# A nanobody against MLP-like protein 328: design review

The target is MLP-like protein 328 (MLP328) from Arabidopsis thaliana: MATSGTYVTEVPLKGSAEKHYKRWRSENHLFPDAIGHHIQGVTIHDGEWDSHGAIKIWNYTCDGKPEVFKERREIDDENMAVTFRGLEGHVMEQLKVYDVIFQFIQKSPDDIICKITMIWEKQNDDMPEPSNYMKFVKSLAADMDDHVLKA

The starting nanobody is: AVQLQASGGGFVQPGGSLRLSCAASGFTFSEYAMGWFRQAPGKEREFVSAITWSGDTTYYADSVKGRFTISRDNSKNTVYLQMNSLRAEDTATYYCAADEWIRYSSPKEYDYWGQGTQVTVSS

Predicted structure:
Amino acid sequence: MATSGTYVTEVPLKGSAEKHYKRWRSENHLFPDAIGHHIQGVTIHDGEWDSHGAIKIWNYTCDGKPEVFKERREIDDENMAVTFRGLEGHVMEQLKVYDVIFQFIQKSPDDIICKITMIWEKQNDDMPEPSNYMKFVKSLAADMDDHVLKA
Amino acid sequence: AVQLQASGGGFVQPGGSLRLSCAASGFTFSEYAMGWFRQAPGKEREFVSAITWSGDTTYYADSVKGRFTISRDNSKNTVYLQMNSLRAEDTATYYCAADEWIRYSSPKEYDYWGQGTQVTVSS
């Protein structure tokens, strides 16, 4: 039976793709103040806030449940894309692969799309598909929109 | 009630073309990703193509890349599948489906399904 898959969606945002990208790429320390009902904390485990290959730990609430997630990020400045590769956390008890790509695409002077790609594989056939995590990451992108400085 | 009405199927010779349409009602079409799937007799339903709500991103199964084109018109609540260079192995019932996002490997998890339209490719 299929135990792996890919989800893709788009979240419409306003302003500058570069500034939204910078927030996700380099400024995760600002997430608790901006969207604290979703993200209660982000800390550096290894590297710098803006480093390719940095490892960060997220404390967040998904479906009313506090969770912890450890990821290594990959930065693609040419495409304004950052990939969070799942290493450890509550989500990794369900999934043995959990990679989330956020790409910011300028559509017009004030209109952006954040394309979200989630690549996943279940730990086993009994695990649910990660629909709740996809809803969660969509809401992070949507709710961060008002907290990014608009040019 | 949600309805996805697929149409445009029929008989066609190898190398021919067909254009499928799927008219949607009962939900906010412009907020949904749309997909096309197909099922031949005795086989599992398989992914054919999908398109994001904006229409900007499309996906295709390897077996149809370069031959099929998915598109949508949000003002008409309709998704299309242009099928060119048809082959006998494309014979199947074609279904449209809708979901909040594209699900590349998980056809059973789509929120809404149409009843399908038959495509038969034969000399």

Both chains are numbered sequentially, without antibody-specific numbering. All structures and binding outcomes here are computed, and none has been tested by experiment.

The site spans a target strand from S4 to P12, the loop residue E129 and a helix bearing S131, M134, K135 and K138. The binder's CDR3 pairs with the strand through the backbones of I102 and Y104, while its W101 lies between strand and helix. CDR2 surrounds target E10.

## 1. T52→S, S105→G, S106→T, P107→L and K108→D

In CDR2, binder T52 rests against target E10 and hydrogen-bonds to it. In CDR3, S105 grazes target A2, S4 and G5, S106 hydrogen-bonds to target E129, and P107 and K108 make no lasting contact.

The mutant is predicted to bind far more tightly than the start and becomes the current lead. S52 keeps the bond to E10, and T106 trades its hydrogen bond for packing against target W120 and E129. G105 and L107 only brush the target, and D108 has no stable partner. These modest changes do not explain so large a gain, and no single substitution can be credited.

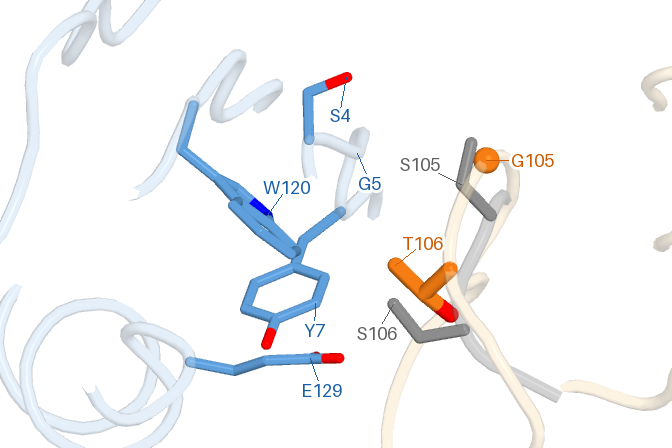
S106→T and S105→G near target S4, G5, W120 and E129, with old side chains gray, new ones orange and target residues blue. Only one of the repeated predictions is pictured each time, with dashes for its possible hydrogen bonds; a bond that most other predictions lack is treated as absent in the text.

## 2. S30→D

Binder S30, in CDR1, has no stable contact with the target. Predicted binding is about the same with aspartate, and the current lead stands. D30 finds no partner either, which probably explains the tolerance. Binder I102 loses its packing against target V8 at no evident cost.

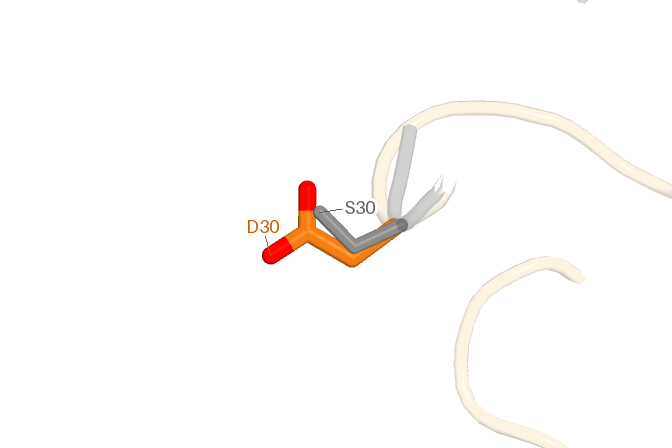
S30→D, with no target residue near enough to draw.

## 3. S30→D and T106→S

The CDR1 substitution is paired with a reversion of binder T106, which lies against target W120 and E129. By the model, this mutant is about as likely to bind as the current lead, and neither substitution is kept.

S106 regains its hydrogen bond to E129. Binder E100 also forms a salt bridge with target K135, and binder T57 adds a backbone hydrogen bond to target E10. The new polar contacts may simply offset the lost packing.

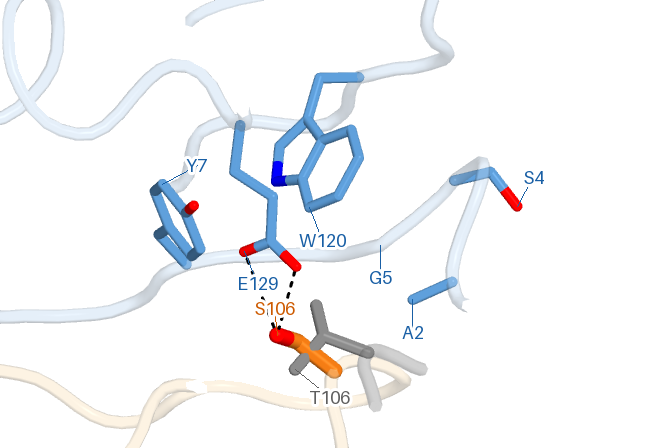
T106→S beside target Y7, W120 and E129.

## 4. W101→Y, Y104→L and E109→A

Binder W101 contacts target Y7, S131, M134, K135 and K138. Binder Y104 pairs backbone to backbone with target T6, and binder E109 sits against the like-charged target E129.

Predicted binding weakens, so the current lead stays. Y101 touches target Y7, T9 and M134 and hydrogen-bonds to S131, but no longer reaches the lysines. Binder R103 loses its hydrogen bonds to target Y7 and S131. L104 keeps the backbone pairing and adds packing against T6, while A109 hardly reaches E129. The smaller ring at 101 plausibly covers the helix less well, though that substitution is not tested alone.

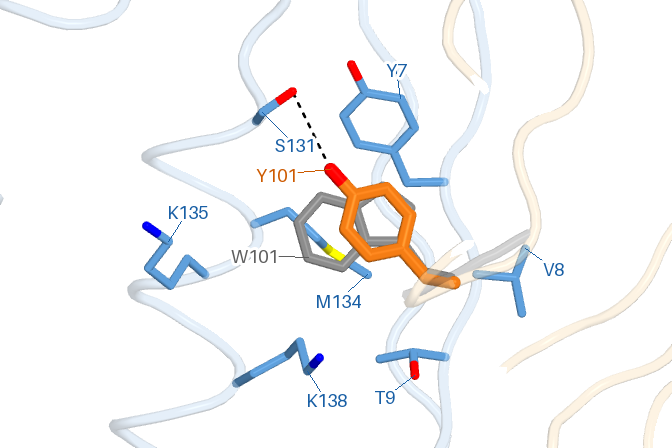
W101→Y among target Y7, T9, S131, M134, K135 and K138.

## 5. Y104→L, G105→N and T106→S

Along CDR3, Y104 pairs with the backbone of target T6, G105 skims target S4 and G5, and T106 leans on target W120 and E129. The model rates the mutant more likely to bind, and it becomes the current lead.

L104 adds packing against T6 while preserving the pairing. N105 lies over G5 and hydrogen-bonds to the T6 backbone, and S106 bonds to E129. A closer fit along the strand is a likely reason, but the gain belongs to the substitutions as a group.

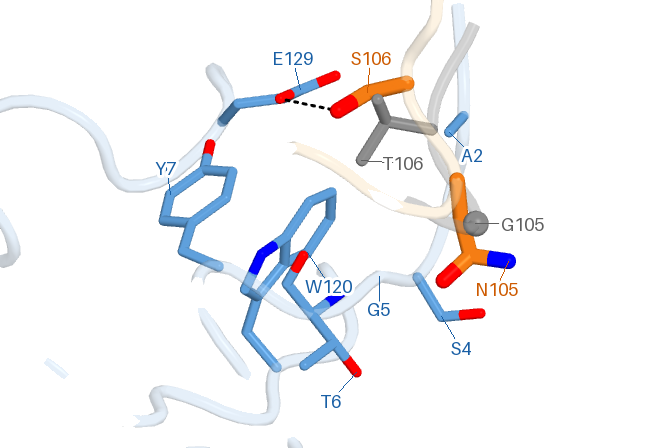
T106→S and G105→N near target G5, T6, W120 and E129.

## 6. S52→Y

Binder S52 hydrogen-bonds to target E10 from CDR2. With tyrosine here, the nanobody is predicted to bind far more weakly, and the substitution is dropped.

Y52 contacts target T9 and E10, hydrogen-bonding to T9 and the E10 backbone. The neighbouring binder W53 loses its own bond to that backbone and its contact with target I113. The ring probably crowds a position where the smaller serine and threonine both fit, disturbing CDR2's hold on the glutamate.

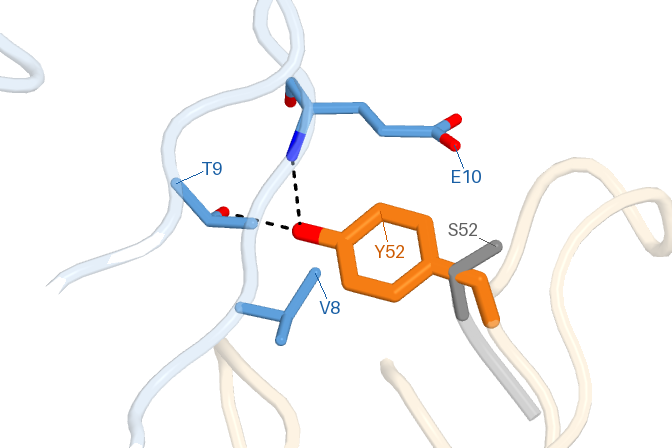
S52→Y beside target V8, T9 and E10.

## 7. S30→D and E109→Q

Binder S30 is clear of the target, whereas binder E109 places its negative charge against target E129. Modelled binding is essentially unchanged, and the current lead is retained.

Q109 keeps the contact without the like charge, and D30 remains unengaged. Binder S52 gains packing against target E10, while binder W53 loses target I113. Removing the apparent repulsion brings no clear benefit in this pairing.

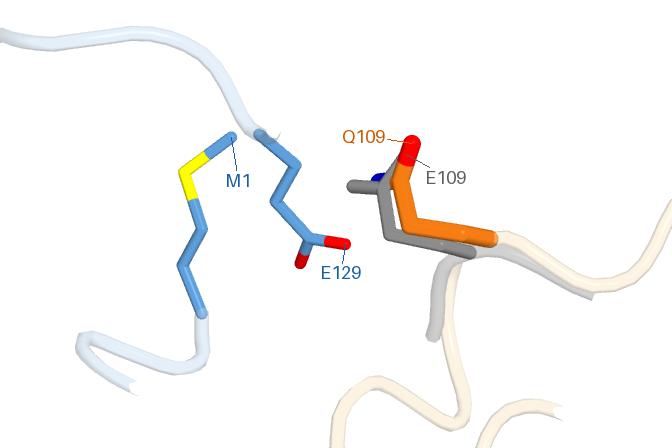
E109→Q near target M1 and E129.

## 8. E109→Q

Here binder E109, next to target E129, is replaced alone. The mutant is neither more nor less likely to bind, by the model, and is not carried forward.

Q109 again rests against E129. In CDR2, D56 is no longer close to the like-charged target E10, and Y59 gains a hydrogen bond to target K115. The flat outcome suggests that the acid at 109 costs little, perhaps because solvent screens it.

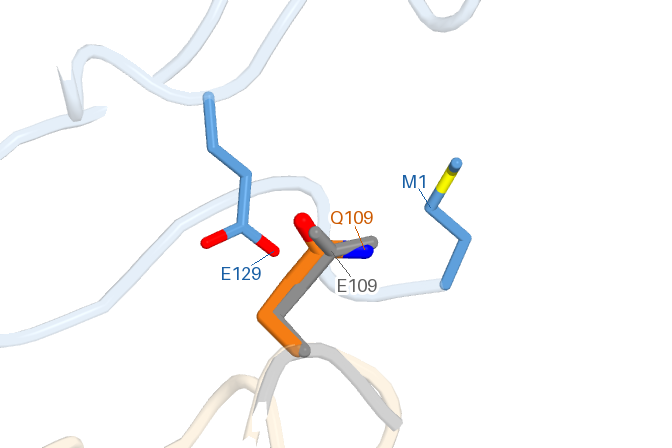
E109→Q with target M1 and E129 alongside.

## 9. L107→P

Binder L107, in CDR3, makes no lasting target contact in the current lead. Restoring the original proline leaves predicted binding about level, so leucine stays.

P107 is equally detached. Binder N105 loses its hydrogen bond to the target T6 backbone, which suggests that this bond is not essential by itself.

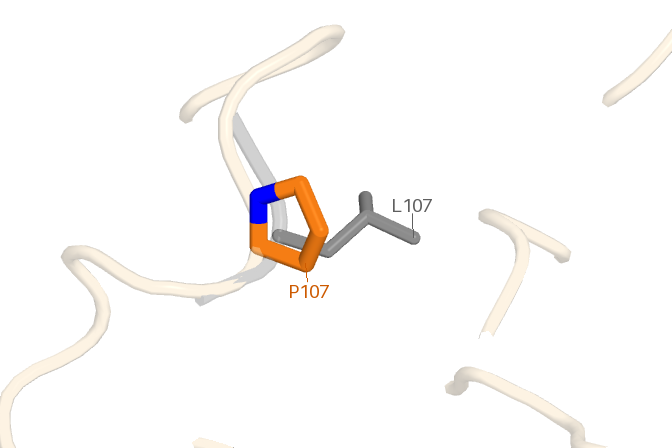
L107→P, with no target residue close enough to show.

## 10. L107→W and E109→Q

Binder L107 has no stable partner, and binder E109 abuts target E129. This mutant is predicted to bind slightly more tightly, and both substitutions enter the current lead.

Q109 keeps the E129 contact without the charge, while W107 makes no persistent contact. Since E109→Q alone changes little, the small gain may come from tryptophan or from the combination. The contacts do not explain it.

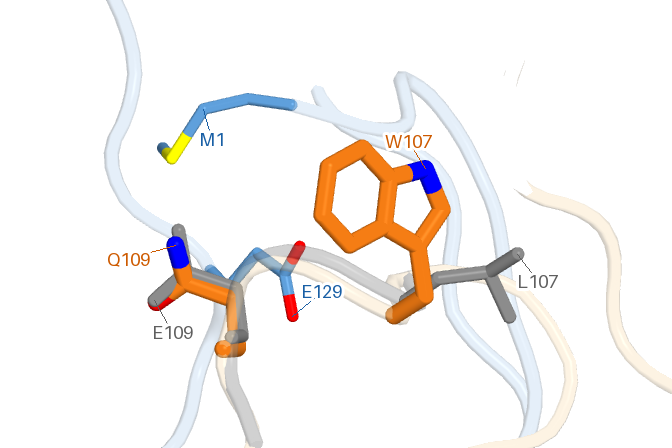
E109→Q and L107→W, shown with target M1 and E129.

## 11. S106→T

Binder S106 hydrogen-bonds to target E129. Threonine makes binding less likely, by the model, and serine is kept.

T106 retains the bond and adds packing against target W120 and E129. Elsewhere, binder R103 loses its hydrogen bond to target S131, and binder W101 and W53 lose contact with target T9 and I113, respectively. The extra methyl group may shift how the loop sits. Any such effect seems to depend on the surrounding sequence, because threonine is part of the large gain in mutant 1 and the reverse swap in mutant 3 brings no change.

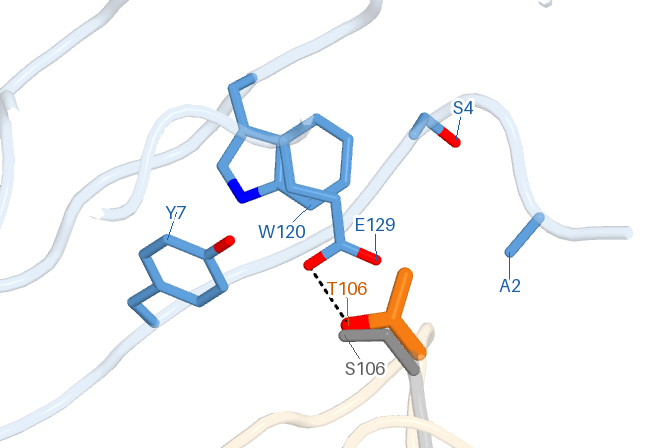
S106→T beside target Y7, W120 and E129.

## 12. S30→D

Binder S30 still lies outside the interface in the current lead. The prediction hardly moves with aspartate, which is not adopted. D30 has no target partner, and binder W53 loses its contact with target I113. Position 30 appears too remote for the added charge to matter.

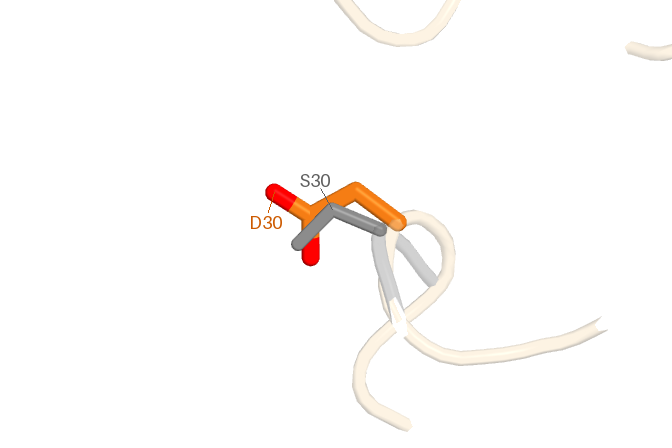
S30→D, with no target residue within drawing range.

## 13. E31→D

Binder E31, also in CDR1, has no lasting contact with the target. The mutant is predicted to bind about as tightly as the current lead, which stays. D31 keeps the charge on a shorter side chain and is likewise unengaged, so the interface probably experiences little difference.

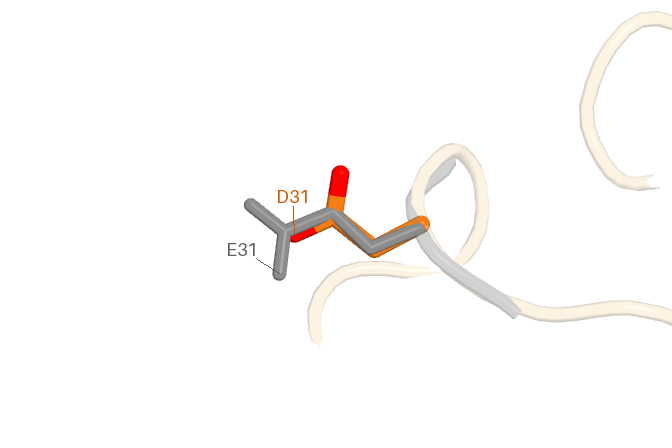
E31→D, with no target residue near enough to appear.

## 14. W53→F

Binder W53 lies against target E10, P12 and I113 and hydrogen-bonds to the E10 backbone. Predicted binding is much the same with phenylalanine, and tryptophan is retained.

F53 covers the same residues but lacks the indole NH and loses the hydrogen bond. Binder S54 and E100 gain backbone hydrogen bonds to target E10 and T9, respectively, while binder T57 loses its bond to E10. Aromatic packing seems to be the main role here, although the new bonds may be compensating.

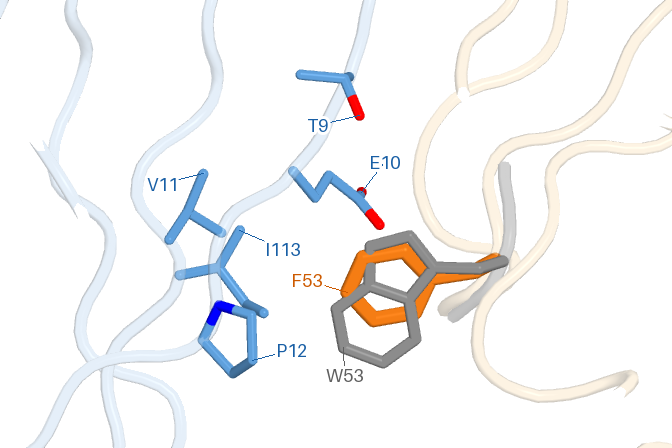
W53→F against target E10, P12 and I113.

## The best design and what the target favors

The best design overall is mutant 10: AVQLQASGGGFVQPGGSLRLSCAASGFTFSEYAMGWFRQAPGKEREFVSAISWSGDTTYYADSVKGRFTISRDNSKNTVYLQMNSLRAEDTATYYCAADEWIRLNSWDQYDYWGQGTQVTVSS

It carries T52→S, Y104→L, S105→N, P107→W, K108→D and E109→Q. Its interface is confidently modelled, and it is predicted to bind far more tightly than the start. In this complex, binder D108 hydrogen-bonds to the backbone of target M1, though it also lies near the like-charged target E129.

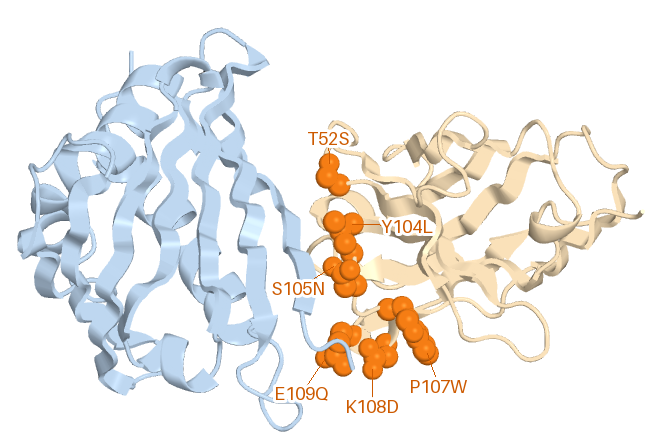
The final complex, with the target pale blue, the binder pale orange and side chains that differ from the start as orange spheres.

The predictions favor a CDR3 that pairs with target V8 and T6 through the backbones of positions 102 and 104. Tryptophan at 101 spans strand and helix, and arginine at 103 forms a salt bridge with target E129. Leucine, asparagine and serine at 104 to 106 are favored as a set, and tryptophan at 107 with glutamine at 109 adds a little.

In CDR2, the predictions favor small hydroxyl-bearing side chains around target E10, at 52 and the unvaried 54 and 57, with an aromatic ring at 53. The CDR1 substitutions tried at 30 and 31 offer no predicted gain. The model argues most strongly against a bulky ring at 52. It also disfavors threonine at 106 in the final loop, and the combination that shrinks the ring at 101 and trims 109 to alanine.